Reading an antibody's grip on a TfoX-domain protein, one replacement at a time

The surface our antibody covers is a patchwork. Flexible loops carry many lysines and arginines, a short run of small residues leaves its backbone exposed, and a few strand residues add greasy and aromatic patches. It belongs to a TfoX N-terminal domain-containing protein from Maritalea myrionectae, and the binder is an antibody Fv, a heavy and a light variable domain. Every structure and every binding effect I describe is a computer's prediction; nothing here has been measured.

The target sequence: MGKSTRVEIPDQQLAAFDHLVERFADIERKGKTSPYTSVNGHMFSLLGKDGVLGIRLSKADQATFRAQYESGDFIQHGAVMRDYVKVPDDLLLDITAMVPWFEKSHQHAQSLKPK

The starting binder: VH: EVQLQESGPSLVKPSQTLSLTCSVTGDSIDDNLWSWIRKFPGNKLEYMGYILDEELTNYHPSLKSRISITRDTSKNQYYLQLNSVTTEDTATYYCARAPPFYWGQGTSVTVSS VL: DIVLTQSPATLSVTPGDSVSLSCRASQSFESPLHWYQQKSHESPRLLIKYVKELASGIPSRFSGSGSGTDFTLSINSVETEDFGMYFCQQNINFKLTFGGGTKLEIK

Backbone model:
Amino acid sequence: MGKSTRVEIPDQQLAAFDHLVERFADIERKGKTSPYTSVNGHMFSLLGKDGVLGIRLSKADQATFRAQYESGDFIQHGAVMRDYVKVPDDLLLDITAMVPWFEKSHQHAQSLKPK
Amino acid sequence: EVQLQESGPSLVKPSQTLSLTCSVTGDSIDDNLWSWIRKFPGNKLEYMGYILDEELTNYHPSLKSRISITRDTSKNQYYLQLNSVTTEDTATYYCARAPPFYWGQGTSVTVSS
Amino acid sequence: DIVLTQSPATLSVTPGDSVSLSCRASQSFESPLHWYQQKSHESPRLLIKYVKELASGIPSRFSGSGSGTDFTLSINSVETEDFGMYFCQQNINFKLTFGGGTKLEIK
């Protein structure tokens, strides 16, 4: 069925994302072909079908992130996701460096009005 | 090829609930965002909202108090409920896979006494 | 919260004419601007995605251009099958909005 129309995420990026999420007991990884996380009805991370991770951050943390890493627009499902930063592959694969950013993303989403 | 087909009543009385079903073949609804769009008389399109999962829905602000989009992954179907309809809800309703690159055929709904 | 204003509302042409349809956004954005065609009694169909990328099966007489707030759908040498409604659509943070449409009709 989805074989001819579905792009599979590279194994390395998928494994890295799964290991990252596993570091957090209160976060469930959802999605089959494009994994994501959410809290209180707010998505805060998405691993796109192209293997690119985006995380939702506060405006201040977005500015800090972009000062430290090359990050372009995060575009998925025909949409530009302005509240998200695009995580470089090297950062995704460096769990020690990635965990603090993932935590900031989670905390930001928790601060939003629950849906 | 993904195919979407709307079904439901063509006539609903004011104050009642409009309930529509989208049946999907050629793709699984537990992937992607699945949406409802309507076209009013006069050819204006309104994006009503989408569902990604049971906790992740998003609705047009003007509809938030009376719209619900749900799914049944075992039937590969998703649903629109629009409460307290008025004649202003008369429209052709489409289901679509977001971004709306794939549309159903549409189902015409009239809200009238 | 992005408003898309399409102009003109109606465009009357003779087959063989070349035309341009305008879509203006209330705020500047990049790339997630899409164009759809809807003929009478049919569902909308995708013509152009991401400003300029032609959708599968769409004839090369259709093209898209623009950036910032100003976007254009062009049809080189209109054919009789091209008459109908044309909509632009933006997709920022999944808060999708459509333009009001341009009706392309035979003169």

Residues are numbered straight along each chain, not by an antibody scheme. H: and L: mark the binder's chains, and unprefixed residues belong to the target. In the starting model, the heavy chain brings acids to the basic loops: H:D27 and H:D31 pair with R6, H:D30 with K32, and H:D53 and H:E55 with K30. The light chain's third loop runs along G78 to R82, largely through hydrogen bonds to backbone. This design is our first template.

Round one is L:N93D, in that third light-chain loop. The asparagine shares a backbone-to-backbone hydrogen bond with V80, rests on M81, and reaches the backbone of R82 with its side chain. With aspartate, predicted affinity is lower, and the template stays. The model finds no reliable arrangement for the new residue, so I can only suggest that a charge suits this backbone-lined spot less well than a neutral amide.

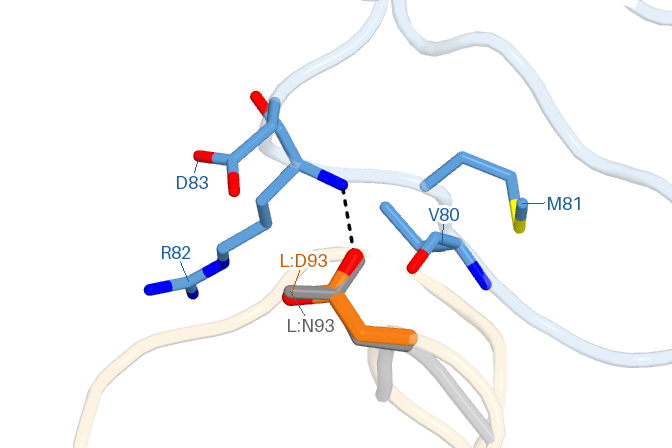
L:N93D beside V80, M81, R82 and D83, with the old side chain in gray, the new one in orange and the target's residues in blue. The close-ups each come from a single predicted structure, whose polar contacts are dashed; the text follows the consensus of the predictions, so the two can differ.

Round two is L:Y50F, in the second light-chain loop. The tyrosine lies against I75 and G78, and its side chain hydrogen-bonds to the backbone of G78. The replacement is predicted to be severely damaging, so the template stays. Again no dependable pose emerges. Phenylalanine keeps the ring but lacks the hydroxyl, so the lost hydrogen bond is a likely reason.

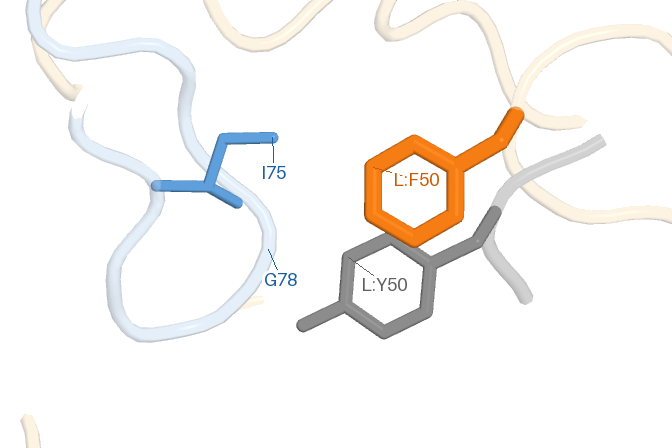
L:Y50F beside I75 and G78.

Round three makes two replacements, H:D30E in the first heavy-chain loop and L:F94W in the third light-chain loop. H:D30 pairs with K32, while L:F94 lies over H77, A79 and M81. Together they are predicted to bind better, and this double variant becomes the template. The whole pose shifts. H:E30 now pairs with K3 and R6, and L:W94 extends to M43, L46 and Q76, adding a side-chain hydrogen bond to the backbone of Q76. The larger aromatic surface probably helps, but the two changes arrive together and the credit can't be divided.

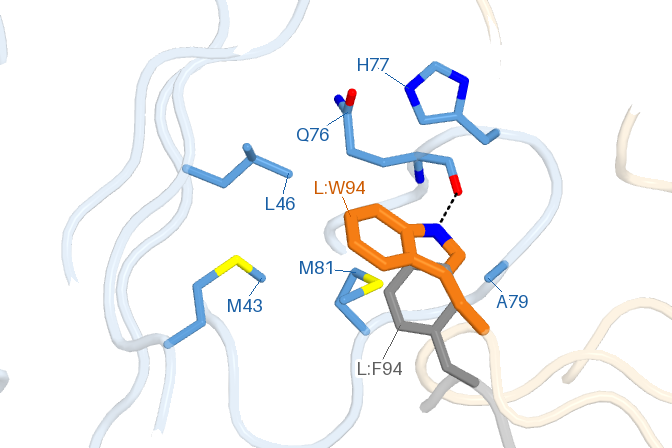
L:F94W beside M43, L46, Q76, H77, A79 and M81.

Round four pairs H:E30D with H:L56Y, the latter in the second heavy-chain loop. In the template, H:E30 pairs with K3 and R6, and H:L56 sits on Y36 and M43. Predicted affinity hardly moves, and the template is kept. H:D30 still pairs with R6 but no longer with K3, while H:Y56 covers the same two residues as the leucine. Preserved charge on one side and preserved contact on the other would fit a neutral result.

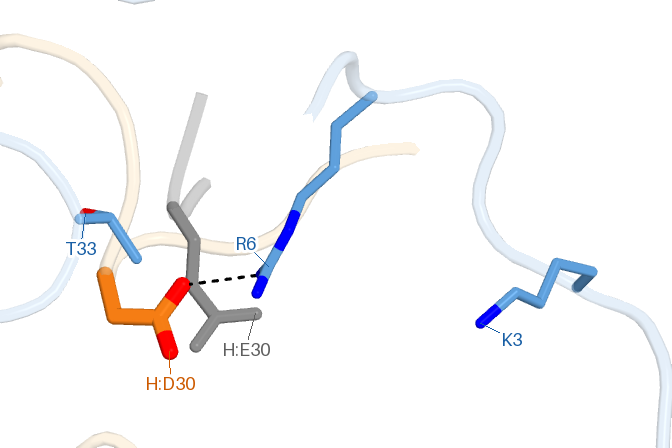
H:E30D beside K3, R6 and T33.

Round five is H:L52I, also in the second heavy-chain loop. The leucine touches S34 and H77. The replacement is predicted to be tolerated, with no real change, and the template stays. Isoleucine keeps H77 but gives up S34, and nearby H:D53 loses its hydrogen bonds to T33 as H:E55 settles on Y36. The two side chains are similar in size and greasiness, which may be why so little changes overall.

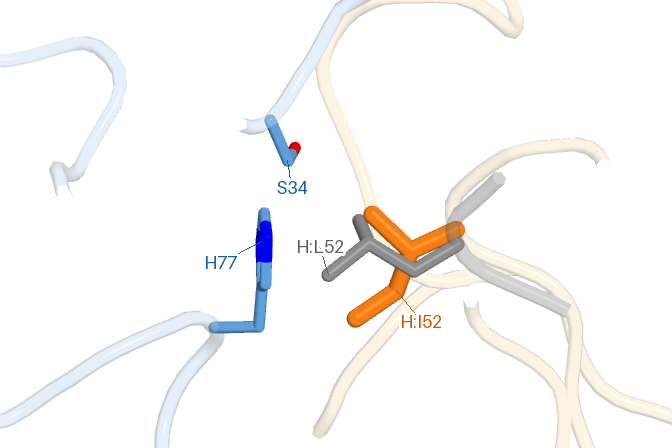
H:L52I beside S34 and H77.

Round six is L:S31N, in the first light-chain loop, where the serine only brushes V80. The predicted effect is close to nil, and the template is unchanged. Asparagine brushes V80 in the same way. Swapping one polar residue for another at the edge of the contact probably has little to act on.

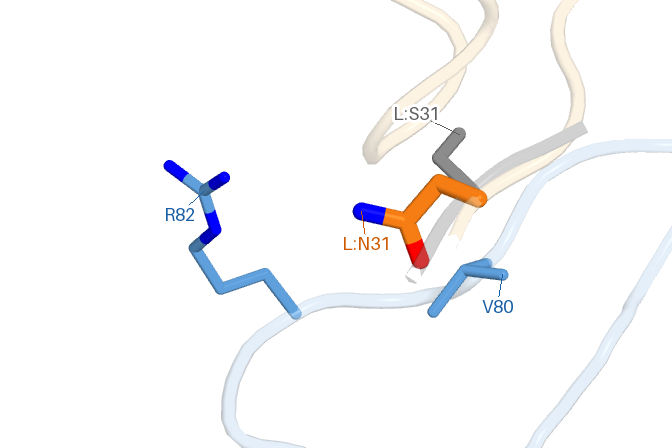
L:S31N beside V80 and R82.

Round seven is H:D27E, in the first heavy-chain loop. After the earlier shift in pose, this aspartate no longer pairs with R6; its backbone hydrogen-bonds to S4. Glutamate is predicted to bind about equally well, and we keep the template. The S4 bond disappears and H:E27 has no lasting partner, though H:N32 picks up a hydrogen bond to H77. The negative charge is retained, which may be what matters near so many basic residues.

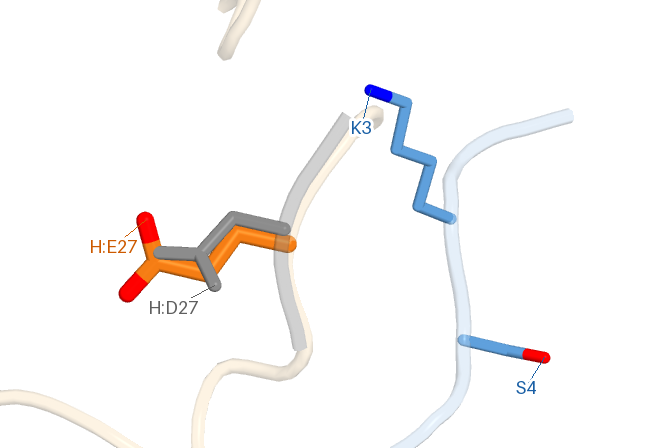
H:D27E beside K3 and S4.

Round eight takes H:L56Y alone. The leucine lies on Y36 and M43. There is neither a predicted gain nor a predicted loss, and the template stands. Tyrosine rests on the same pair, while small contacts around H:D27 and H:E30 rearrange. The site seems to accept either a greasy or an aromatic side chain of moderate size.

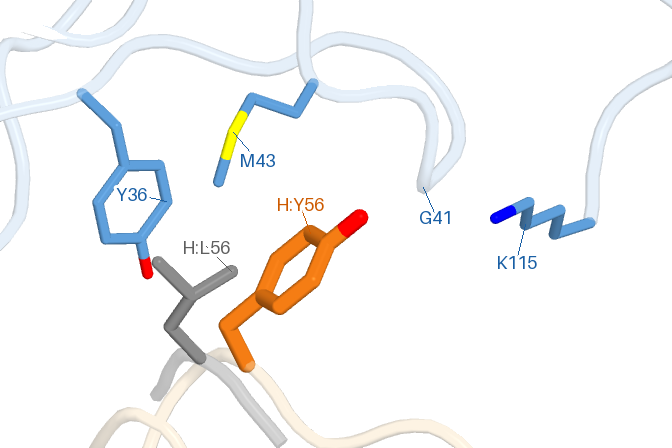
H:L56Y beside Y36, G41, M43 and K115.

Round nine combines L:N93D with L:W94F. L:N93 bonds with V80 and the backbone of R82 and rests on M81 and R82; L:W94 spans M43 to M81. The pair is predicted to bind worse, so neither change is carried forward. L:D93 keeps its hydrogen bonds but leaves M81, and L:F94 loses M43, L46 and the bond to Q76. The smaller aromatic surface may contribute, though this round can't separate the two.

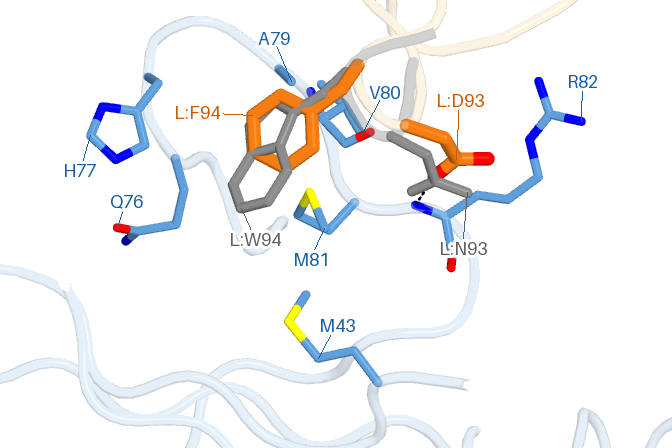
L:N93D and L:W94F beside M43, Q76, H77, A79, V80, M81 and R82.

Round ten is H:E55A, in the second heavy-chain loop. The glutamate makes only light contact with K30 and Y36. The predicted effect is negative, and the template stays. Alanine's backbone gains a hydrogen bond to Y36, yet H:D53 loses bonds to T33 and S34. Removing a negative charge close to K30 is a plausible cause.

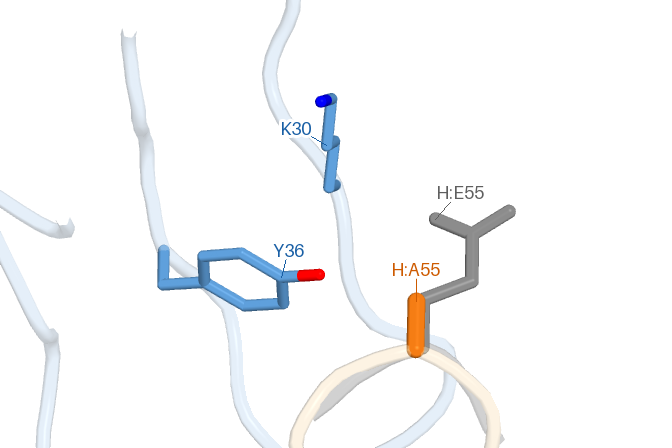
H:E55A beside K30 and Y36.

Round eleven is H:L33R, in the first heavy-chain loop, where the leucine lies against H77. Predicted affinity is far lower, and the template is retained. The model offers no trustworthy placement for the arginine. A long, charged side chain is probably a poor substitute for a compact greasy one here.

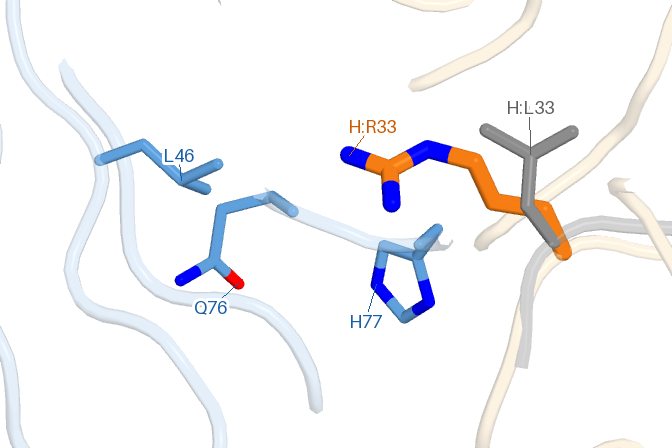
H:L33R, laid onto the earlier design's pose, beside L46, Q76 and H77.

Round twelve joins H:L52V and H:L56W. H:L52 touches S34 and H77; H:L56 touches Y36 and M43. The combination is predicted to be heavily damaging, and the template holds. Neither new residue is placed with confidence. One side chain shrinks while the other grows, so a poorer fit is likely, but which change does the harm stays open.

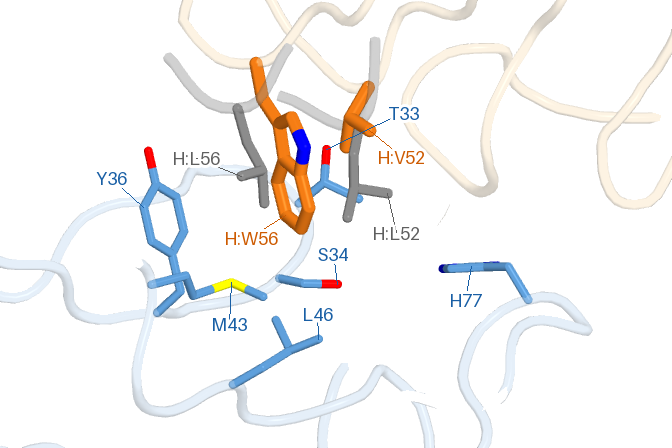
H:L52V and H:L56W beside T33, S34, Y36, M43, L46 and H77.

Round thirteen returns to H:E55, now as H:E55V. The glutamate still grazes K30 and Y36. Valine is predicted to bind worse, and the template is kept. It reaches only Y36, and hydrogen bonds to T33 from H:D53 and H:R71 vanish. As with alanine, the missing negative charge is the simplest explanation.

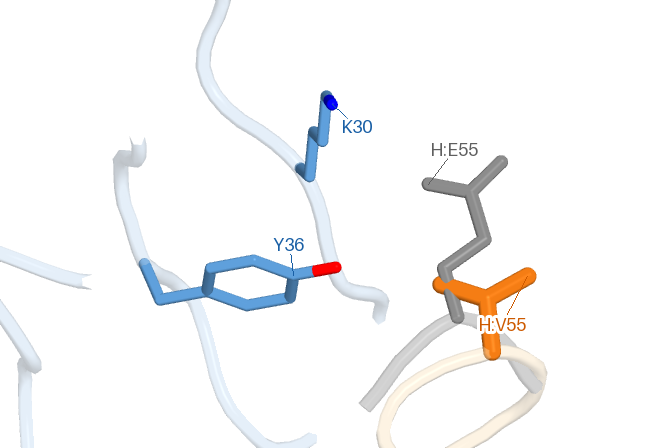
H:E55V beside K30 and Y36.

Round fourteen is H:N32L, in the first heavy-chain loop, where the asparagine skims H77. This brings a predicted loss, and the template stays. Leucine skims H77 too, but neighboring contacts to S4, R6 and T33 drop out. A greasy side chain can't offer the hydrogen bonding an amide can, which may count against it.

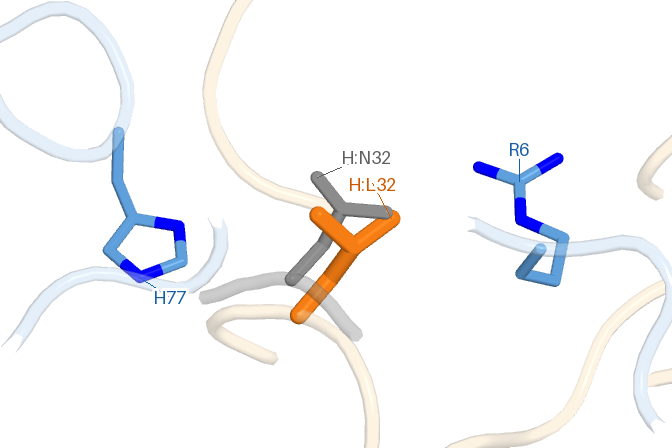
H:N32L beside R6 and H77.

Round fifteen is L:N91S, in the third light-chain loop. The asparagine's side chain hydrogen-bonds to the backbone of G78 and lies on G78 and A79, while its backbone bonds with that of V80. Serine is predicted to be advantageous, and it joins the template. It keeps A79 and the V80 bond but loses G78 in this model. The listed contacts shrink, so they don't explain the gain; an easier fit for a smaller polar residue is only a guess.

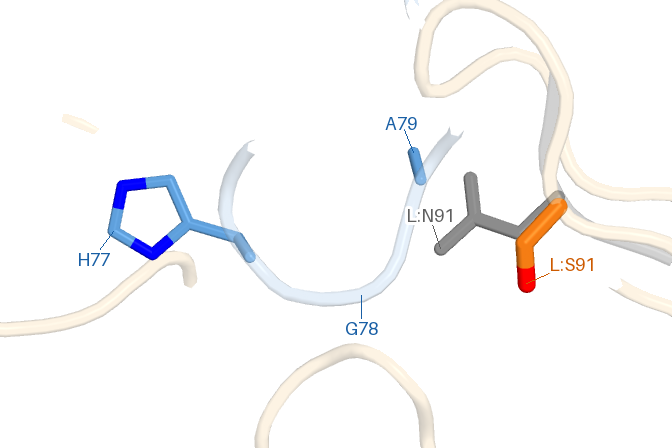
L:N91S beside H77, G78 and A79.

Round sixteen is H:P99S, in the third heavy-chain loop, where the proline rests on G78. Predicted affinity is higher again, and the serine is carried forward. H:S99 forms a backbone-to-backbone hydrogen bond with H77, and H:N32 gains a bond to H77 as well, although L:W94 moves off that residue. Proline's backbone lacks the N–H that serine has, so greater freedom to hydrogen-bond is a reasonable inference.

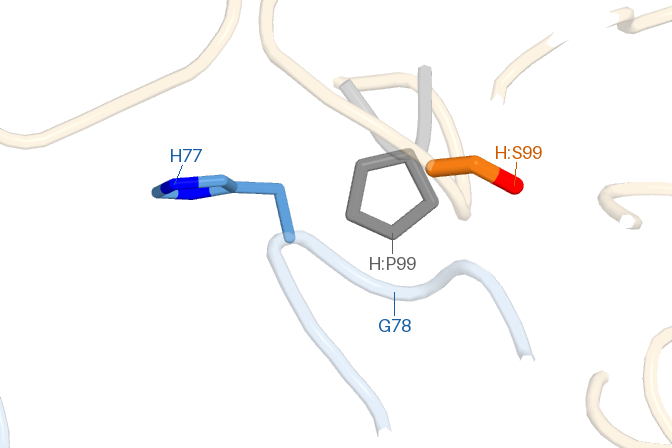
H:P99S beside H77 and G78.

That last template is the best design overall. It carries H:D30E, L:F94W, L:N91S and H:P99S, and is predicted to bind far better than the starting antibody, with moderate confidence in the modelled interface.

The final binder: VH: EVQLQESGPSLVKPSQTLSLTCSVTGDSIEDNLWSWIRKFPGNKLEYMGYILDEELTNYHPSLKSRISITRDTSKNQYYLQLNSVTTEDTATYYCARASPFYWGQGTSVTVSS VL: DIVLTQSPATLSVTPGDSVSLSCRASQSFESPLHWYQQKSHESPRLLIKYVKELASGIPSRFSGSGSGTDFTLSINSVETEDFGMYFCQQSINWKLTFGGGTKLEIK

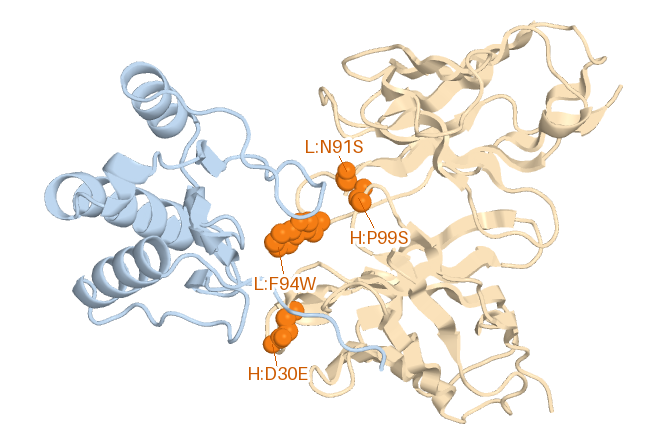
The whole final complex, with the target in pale blue, the binder in pale orange and the side chains that differ from the start as orange spheres.

So what does this target want, as far as the predictions can tell us? Its basic loops favor acids on the heavy chain. Keep glutamate at H:55, where both alanine and valine look worse. At H:27 either acid serves, and at H:30 both lengths seem acceptable, though the return to aspartate was tried only alongside H:L56Y.

Around H77, the predictions favor leucine at H:33, not arginine, and asparagine at H:32, not leucine. H:52 accepts leucine or isoleucine, and H:56 accepts leucine or tyrosine; avoid pairing valine at H:52 with tryptophan at H:56. Serine is preferred to proline at H:99.

Along the exposed backbone from G78 to R82, the light chain does best with polar residues that suit hydrogen bonding: tyrosine at L:50, with its hydroxyl, serine at L:91, and neutral asparagine at L:93, not aspartate. L:31 is forgiving. At L:94 a broad aromatic, tryptophan, looks favorable over M43, L46 and M81, but it was never tested alone, so hold that lesson a little more loosely.